Side-chain replacements in a nanobody against HigA

A helical phenylalanine, next to a glutamate and a short way from a proline–leucine loop, marks the site considered here. It belongs to the target, a bacterial addiction module antidote protein of the HigA family. All structures and binding effects below are inferred by computation, and none has been measured.

Target sequence: MPRLRTHPGEVLAEEFMKPLELSARALGEALGVPGNRLTDIIRQRRDVSADTAIRLGRYFGTDPRFWLNLQAAYDLSQAENAHDYSVLPTRDNRAA

Starting nanobody: EVQLVESGGGLVQPGGSLRLSCAASGFALSNASSAWYRQAPGKGRELVAGITRQDNTRYADSVKGRFTISRDNAKNTLYLQMNSLRPEDTAVYYCAALEINLATPEITRHWGQGTLVTVSS

Structure prediction before any mutation:
Amino acid sequence: MPRLRTHPGEVLAEEFMKPLELSARALGEALGVPGNRLTDIIRQRRDVSADTAIRLGRYFGTDPRFWLNLQAAYDLSQAENAHDYSVLPTRDNRAA
Amino acid sequence: EVQLVESGGGLVQPGGSLRLSCAASGFALSNASSAWYRQAPGKGRELVAGITRQDNTRYADSVKGRFTISRDNAKNTLYLQMNSLRPEDTAVYYCAALEINLATPEITRHWGQGTLVTVSS
């Protein structure tokens, strides 16, 4: 079974917000977004979009790609847990 | 090779002042979110003050107006200015910083060893 990567919402909540005692409401106000966007991300019901990644980067000083890379890693791990892609042929060389 | 080294703790009377320093090596504090935490005997570790890379600051309600967090990028040092100290401020104070690896992606939180502040009448 492939390893499931950490959802970006967990990283946001545990490593950025909790250490600063920052609520989803307070962060939403600081980012100019509805608080439920952040709550849904934290509860892992919503992906981190490029818009959210940019806003988080402006507040925390993180490169927005950090958040997008976390999201991509999670999405790939979830897909690999849900389906066996090793049954698909590979096409490294079209001349073959 | 990353180190955070706190200094400036000691014994002080109520109403007094102290300035804590946290010298960083192995990375630049200008590129990190940083914070001071404290842990009193028999209690959990709590946030005292935080500062993001973009200079957004937050303070525990119990220290607002008395404590000031700041960062000197040229000296690669984080500070906590503590004024109007009270006995309930007695704790070990820890410096922490967040290092990000973009490619893996990973984060690592680094901690100092702590410096003791004792406020006694």
């Amino acid at each position: 079974m492939p390893r499931l990567r950490t959802h970006p919402g967990e990283v946001l909540a545990e490593e950025f917000m909790k250490p600063l005692e920052l609520s989803a409401r307070a962060l939403g106000e600081a980012l100019g977004v509805p608080g439920n966007r952040l709550t849904d991300i934290i509860r892992q019901r919503r992906d981190v979009s490029a818009d959210t990644a940019i806003r988080l980067g402006r507040y925390f000083g993180t490169d927005p790609r950090f958040w997008l890379n976390l999201q991509a890693a999670y999405d790939l791990s979830q897909a690999e847990n849900a389906h066996d892609y090793s049954v698909l042929p590979t096409r490294d060389n079209r001349a073959a | 090779e990353v180190q955070l080294v706190e200094s400036g703790g000691g014994l002080v009377q109520p109403g007094g002042s102290l300035r804590l320093s946290c010298a960083a090596s192995g990375f630049a504090l200008s590129n990190a979110s940083s914070a001071w935490y404290r842990q009193a005997p028999g209690k959990g570790r709590e946030l005292v003050a935080g500062i993001t890379r973009q200079d957004n600051t937050r303070y525990a309600d119990s220290v607002k107006g008395r404590f000031t967090i700041s960062r000197d990028n040229a000296k690669n040092t984080l500070y906590l200015q503590m004024n109007s100290l009270r006995p309930e401020d007695t704790a070990v104070y820890y410096c922490a910083a967040l290092e990000i690896n973009l490619a893996t992606p990973e984060i690592t939180r680094h901690w100092g060893q702590g410096t003791l502040v004792t406020v006694s009448s």

Residues are numbered sequentially along each chain, without an antibody numbering scheme. Each step is compared with the parent sequence, meaning the best design so far, which changes only where stated.

Step 1. I100N, in CDR3, is predicted to impair binding. The isoleucine rests against target F16, T62 and F66, whereas the variant cannot be placed reliably. A polar amide is probably a poor match for this largely aromatic patch.

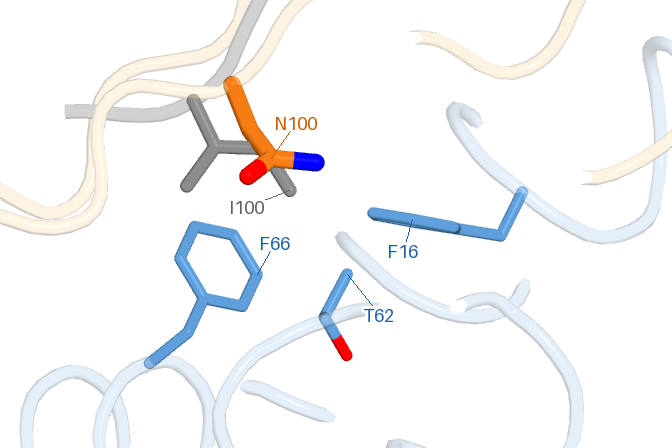
I100N beside target F16, T62 and F66, with the old side chain gray, the new one orange and target residues blue. Throughout, dashed lines are the polar contacts of just the one model drawn; some don't hold up in repeat predictions, and the text doesn't count them.

Step 2. With G50D in CDR2, predicted affinity is lower. The glycine only grazes target L20, and no dependable model of the variant complex emerges. Burying a charge beside that leucine may be costly.

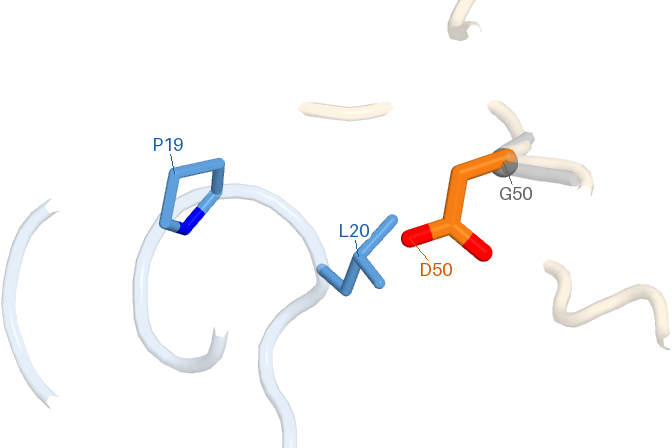
G50D overlaid on the parent pose, near target P19 and L20.

Step 3. Q54V/I107L gives much higher predicted affinity and becomes the parent sequence. In CDR2, V54 keeps the contact with target G61 and adds Y59, which binder T52 now also meets. In CDR3, L107 retains target E15 and F66 and reaches F16. Fuller nonpolar coverage of the aromatic rings plausibly helps, though neither replacement is tested alone.

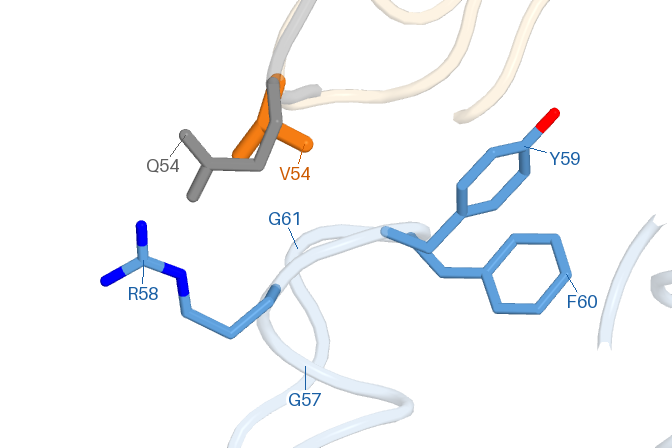
Q54V with target residues G57 to G61.

Step 4. G50K/N56S is predicted to impair binding severely. Binder N56 lies against target Y59 and hydrogen-bonds to its backbone, but the variant's placement is uncertain. Serine may be too short for that bond, and lysine may crowd target L20.

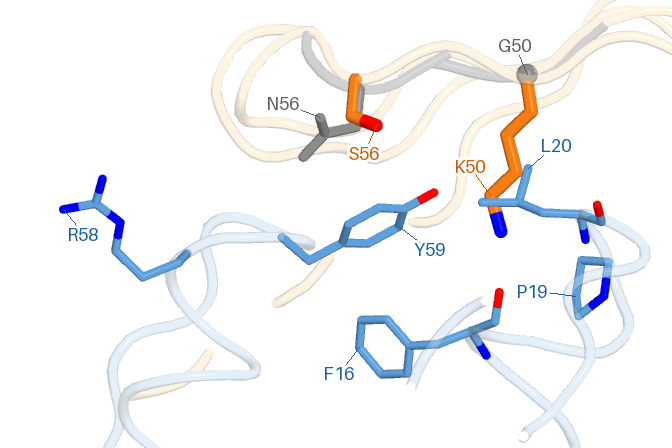
G50K/N56S overlaid on the parent pose, with target F16, P19, L20, R58 and Y59.

Step 5. For L98P/I100L, predicted affinity is far lower. The original CDR3 residues together cover target E15, F16 and T62, and the variant has no trustworthy pose. Proline could distort the backbone, while leucine branches differently from isoleucine and could fit less well.

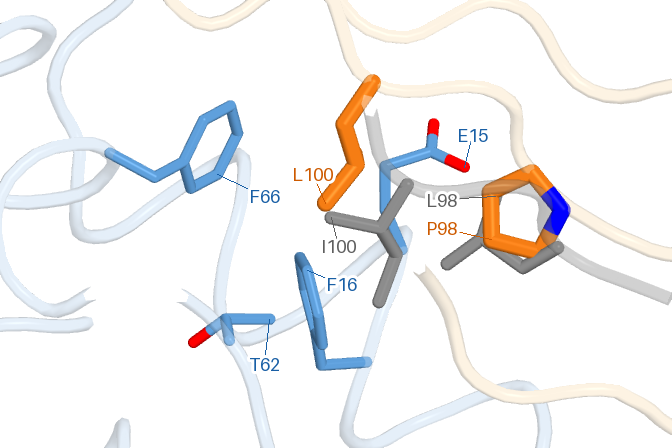
L98P/I100L near target E15, F16, T62 and F66.

Step 6. N56I/R109N sharply lowers predicted affinity. Binder R109 forms a salt bridge with target E15, hydrogen-bonds to its backbone and touches P19. The new contacts cannot be assigned, but asparagine lacks arginine's charge, and isoleucine's side chain cannot hydrogen-bond to target Y59.

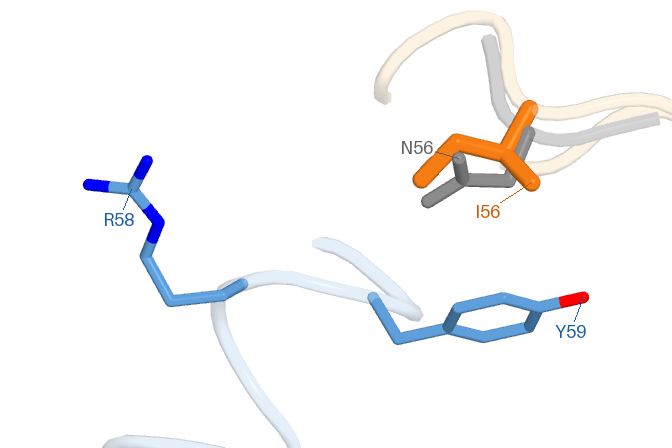
N56I overlaid on the parent pose, beside target R58 and Y59.

Step 7. A35Y/L107M leaves predicted affinity essentially unchanged, so the parent sequence stays. In CDR1, tyrosine covers target P19 and L20, where alanine hardly reaches L20. Methionine adds target V11 to the leucine's contacts. Meanwhile binder L102 loses target T62 and binder R109 loses P19, so gains and losses may cancel.

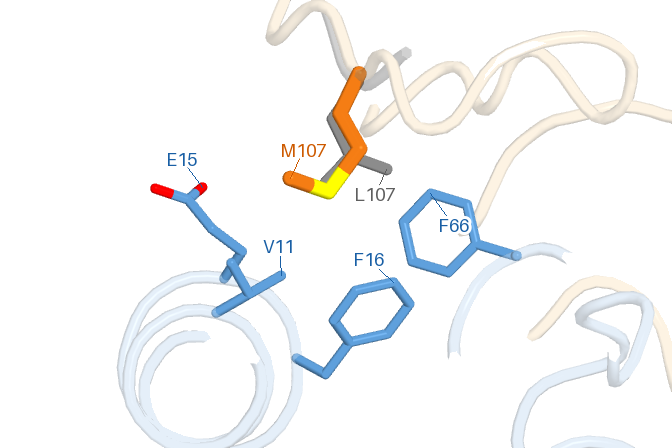
L107M among target V11, E15, F16 and F66.

Step 8. R109K is predicted to weaken binding greatly. Lysine preserves the salt bridge with target E15 but gives up the backbone hydrogen bond and the contact with P19. Positive charge alone therefore seems insufficient. Arginine's broad, flat guanidinium group can pair with a carboxylate while also donating to a carbonyl.

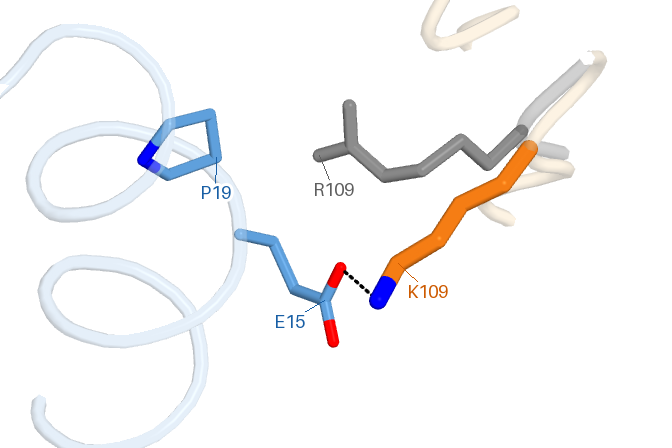
R109K beside target E15 and P19.

Step 9. After N56I/E106M, predicted affinity is much lower. Binder E106 only brushes target F66, and the variant yields no reliable complex. Losing the hydrogen bond from binder N56 to target Y59 is a possible cause, but the methionine's share is unknown.

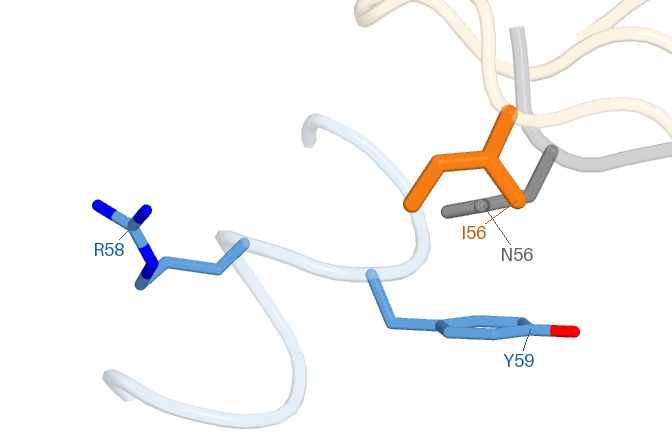
N56I with target R58 and Y59.

Step 10. N56H lowers predicted affinity. Histidine keeps both the packing and the backbone hydrogen bond at target Y59, yet binder T52 and V54 lose their packing against that tyrosine, and binder L102 leaves target T62. The larger ring may preserve its own contacts at its neighbors' expense.

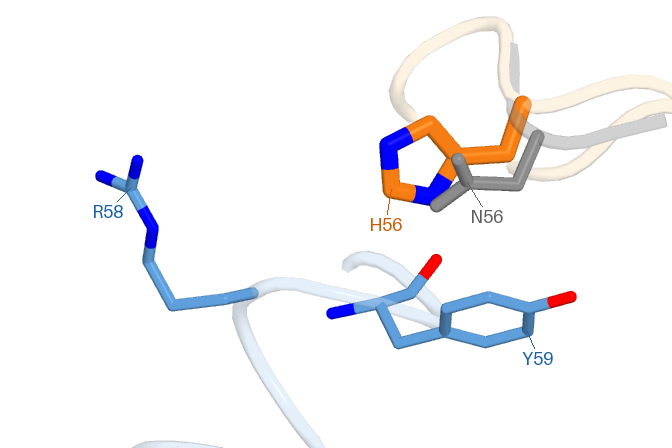
N56H next to target R58 and Y59.

Step 11. S33I, in CDR1, is predicted to improve binding and is carried forward. Serine scarcely meets target L20, whereas isoleucine settles against F16 and F60, probably filling a hydrophobic gap. Binder R53 also gains a backbone-to-backbone hydrogen bond with target F60, and binder L102 trades target T62 for R65 and F66.

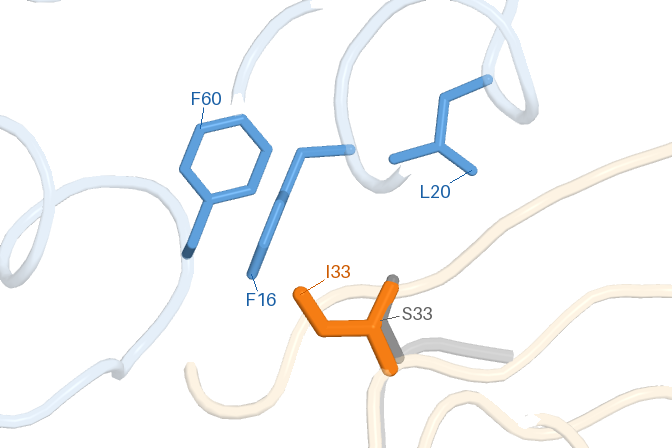
S33I with target F16, L20 and F60.

Step 12. With V54F/N56W, predicted affinity falls steeply. Binder position 54 shifts from target Y59 to target R58, and tryptophan touches Y59 without the hydrogen bond. Binder T52 and I100 stop packing against target Y59 and F16, respectively, and binder R53 loses its bond to F60. The paired rings appear too bulky for a close fit.

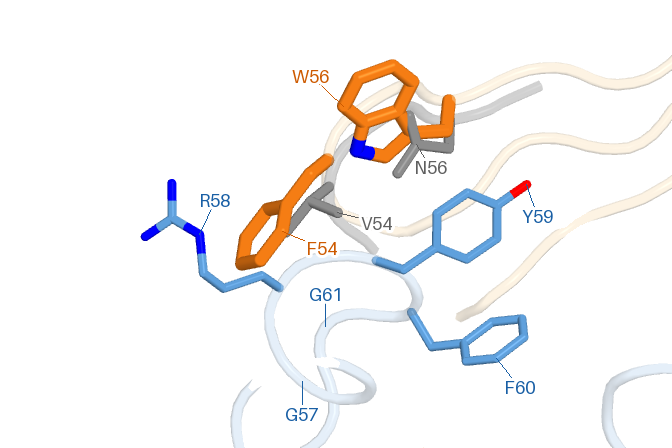
V54F/N56W along target residues G57 to G61.

Step 13. Predicted affinity is higher with L102D/L107M, and both replacements enter the parent sequence. Aspartate gives up the leucine's contacts with target R65 and F66 but hydrogen-bonds to the backbone of D63. Methionine again reaches target V11, while binder R53 loses its bond to target G61. The neutral result of step 7 hints that D102 matters, but the background and accompanying replacement differ, so the credit cannot be divided.

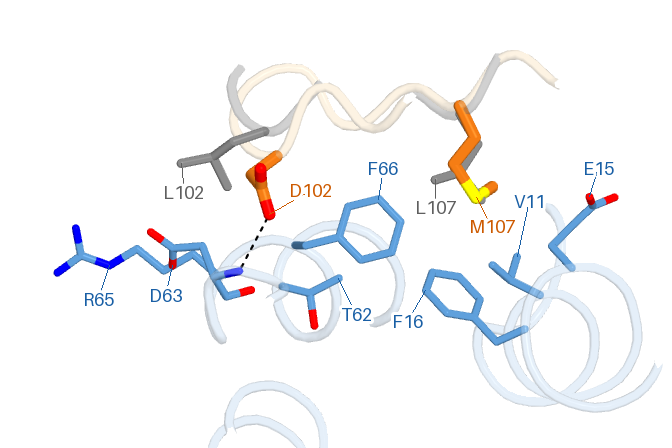
L102D/L107M with target V11, E15, F16, T62, D63, R65 and F66.

Step 14. R58G/L98F brings a large drop in predicted affinity. Binder R58 hydrogen-bonds to the backbone of target L20 and E21 and leans on L22, all of which glycine forfeits. Phenylalanine meets target P19 instead of E15 and F16. Binder L47 gains P19 too, but packing on target Y59 thins and V11 is lost. Either replacement could be responsible.

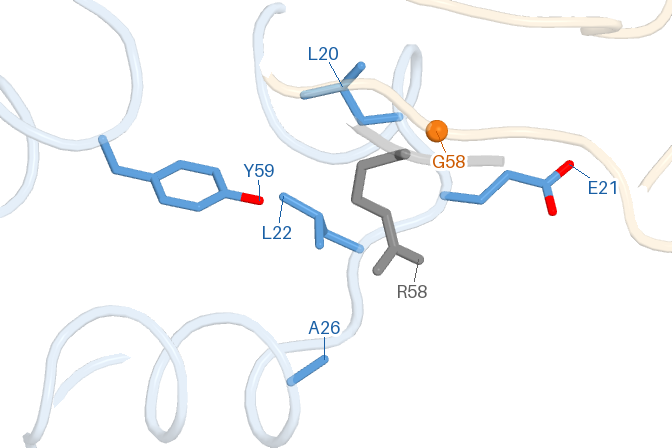
Binder R58G near target L20, E21, L22, A26 and Y59.

Step 15. G50V/I100Y is predicted to impair binding strongly. Valine makes contact with target L20, while tyrosine keeps F66 and exchanges F16 for T62. Binder D102 now sits close to the like charge of target D63, and binder V54 and P105 lose target Y59 and N69, respectively. The added bulk may shift the interface.

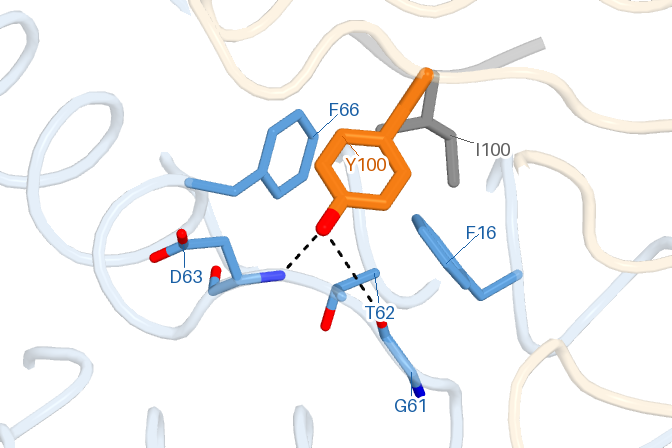
I100Y among target F16, G61, T62, D63 and F66.

Step 16. For L98R, predicted affinity is lower. The new arginine leaves target F16, forms a salt bridge and a backbone hydrogen bond with E15, and touches P19. Binder R109 loses its own backbone bond to E15 and its P19 contact, and binder M107 loses target V11. The arginines seem to compete for the same partners.

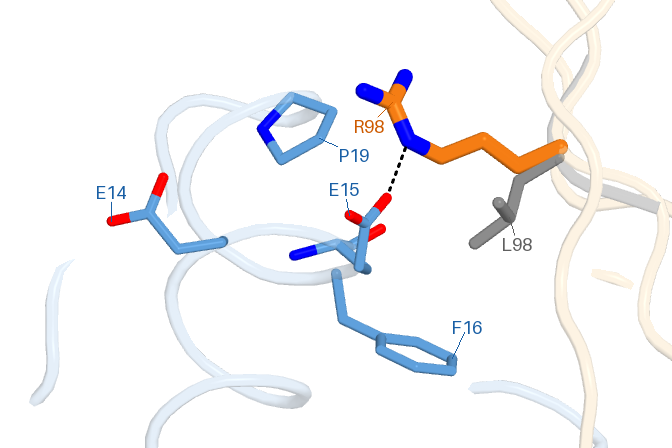
L98R beside target E14, E15, F16 and P19.

Step 17. V54Y/N56I is predicted to impair binding. Tyrosine contacts target R58 in place of Y59, as phenylalanine does in step 12, and isoleucine lies against Y59 without a hydrogen bond. Binder R53 regains its bond to target G61 and binder I100 regains T62, apparently without making up the difference.

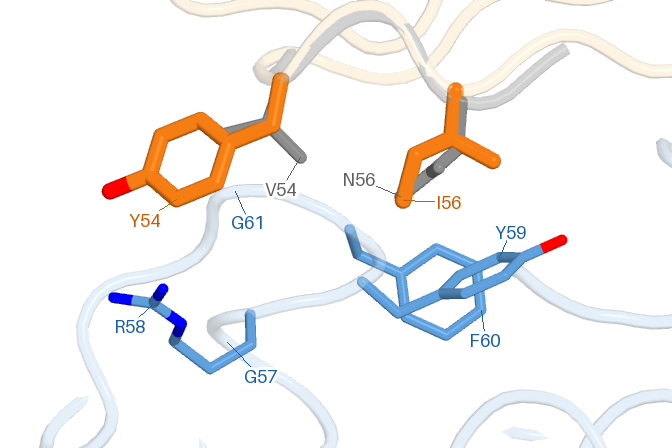
V54Y/N56I with target residues G57 to G61.

The best design of the series carries S33I/Q54V/L102D/I107M relative to the start. Its predicted affinity is much higher, and its interface is modelled with confidence.

Final nanobody: EVQLVESGGGLVQPGGSLRLSCAASGFALSNAISAWYRQAPGKGRELVAGITRVDNTRYADSVKGRFTISRDNAKNTLYLQMNSLRPEDTAVYYCAALEINDATPEMTRHWGQGTLVTVSS

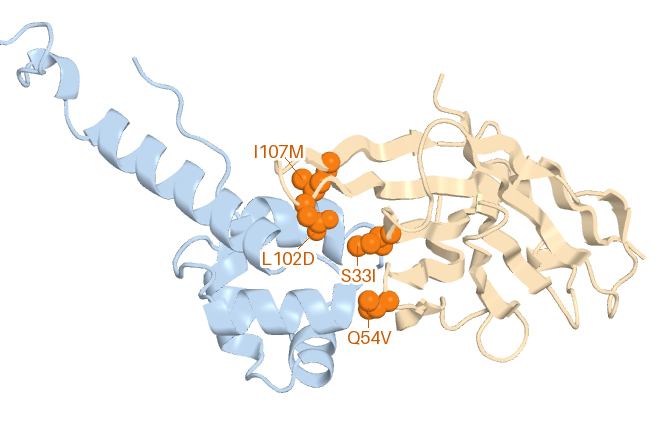
The final complex, with the target pale blue, the binder pale orange and side chains that differ from the start as orange spheres.

The predictions favor aliphatic side chains over this target's aromatic residues. Binder I33 covers target F16 and F60, binder V54 covers Y59, and binder L98, I100, P105 and M107 spread across the surface around F16 and F66. The flexible methionine also extends to target V11.

Around that core, they favor polar groups that reach the target's backbone. Binder T52 and N56 bond to target Y59, binder Y37 to P19, binder R58 to L20 and E21, and binder D102 to D63. Binder position 109 does best with arginine, which engages both the charge and the backbone of target E15.

On the binder, the predictions argue against lysine at 109, a rival arginine at 98, asparagine at 100, histidine at 56 and aspartate at 50. With less certainty, because the replacements come in pairs, they also favor keeping glycine at 50 over any larger residue tried, retaining R58, and avoiding aromatic rings at 54, 98 and 100. A side chain tends to fare best here when it adds a contact while leaving its neighbors' anchoring contacts in place.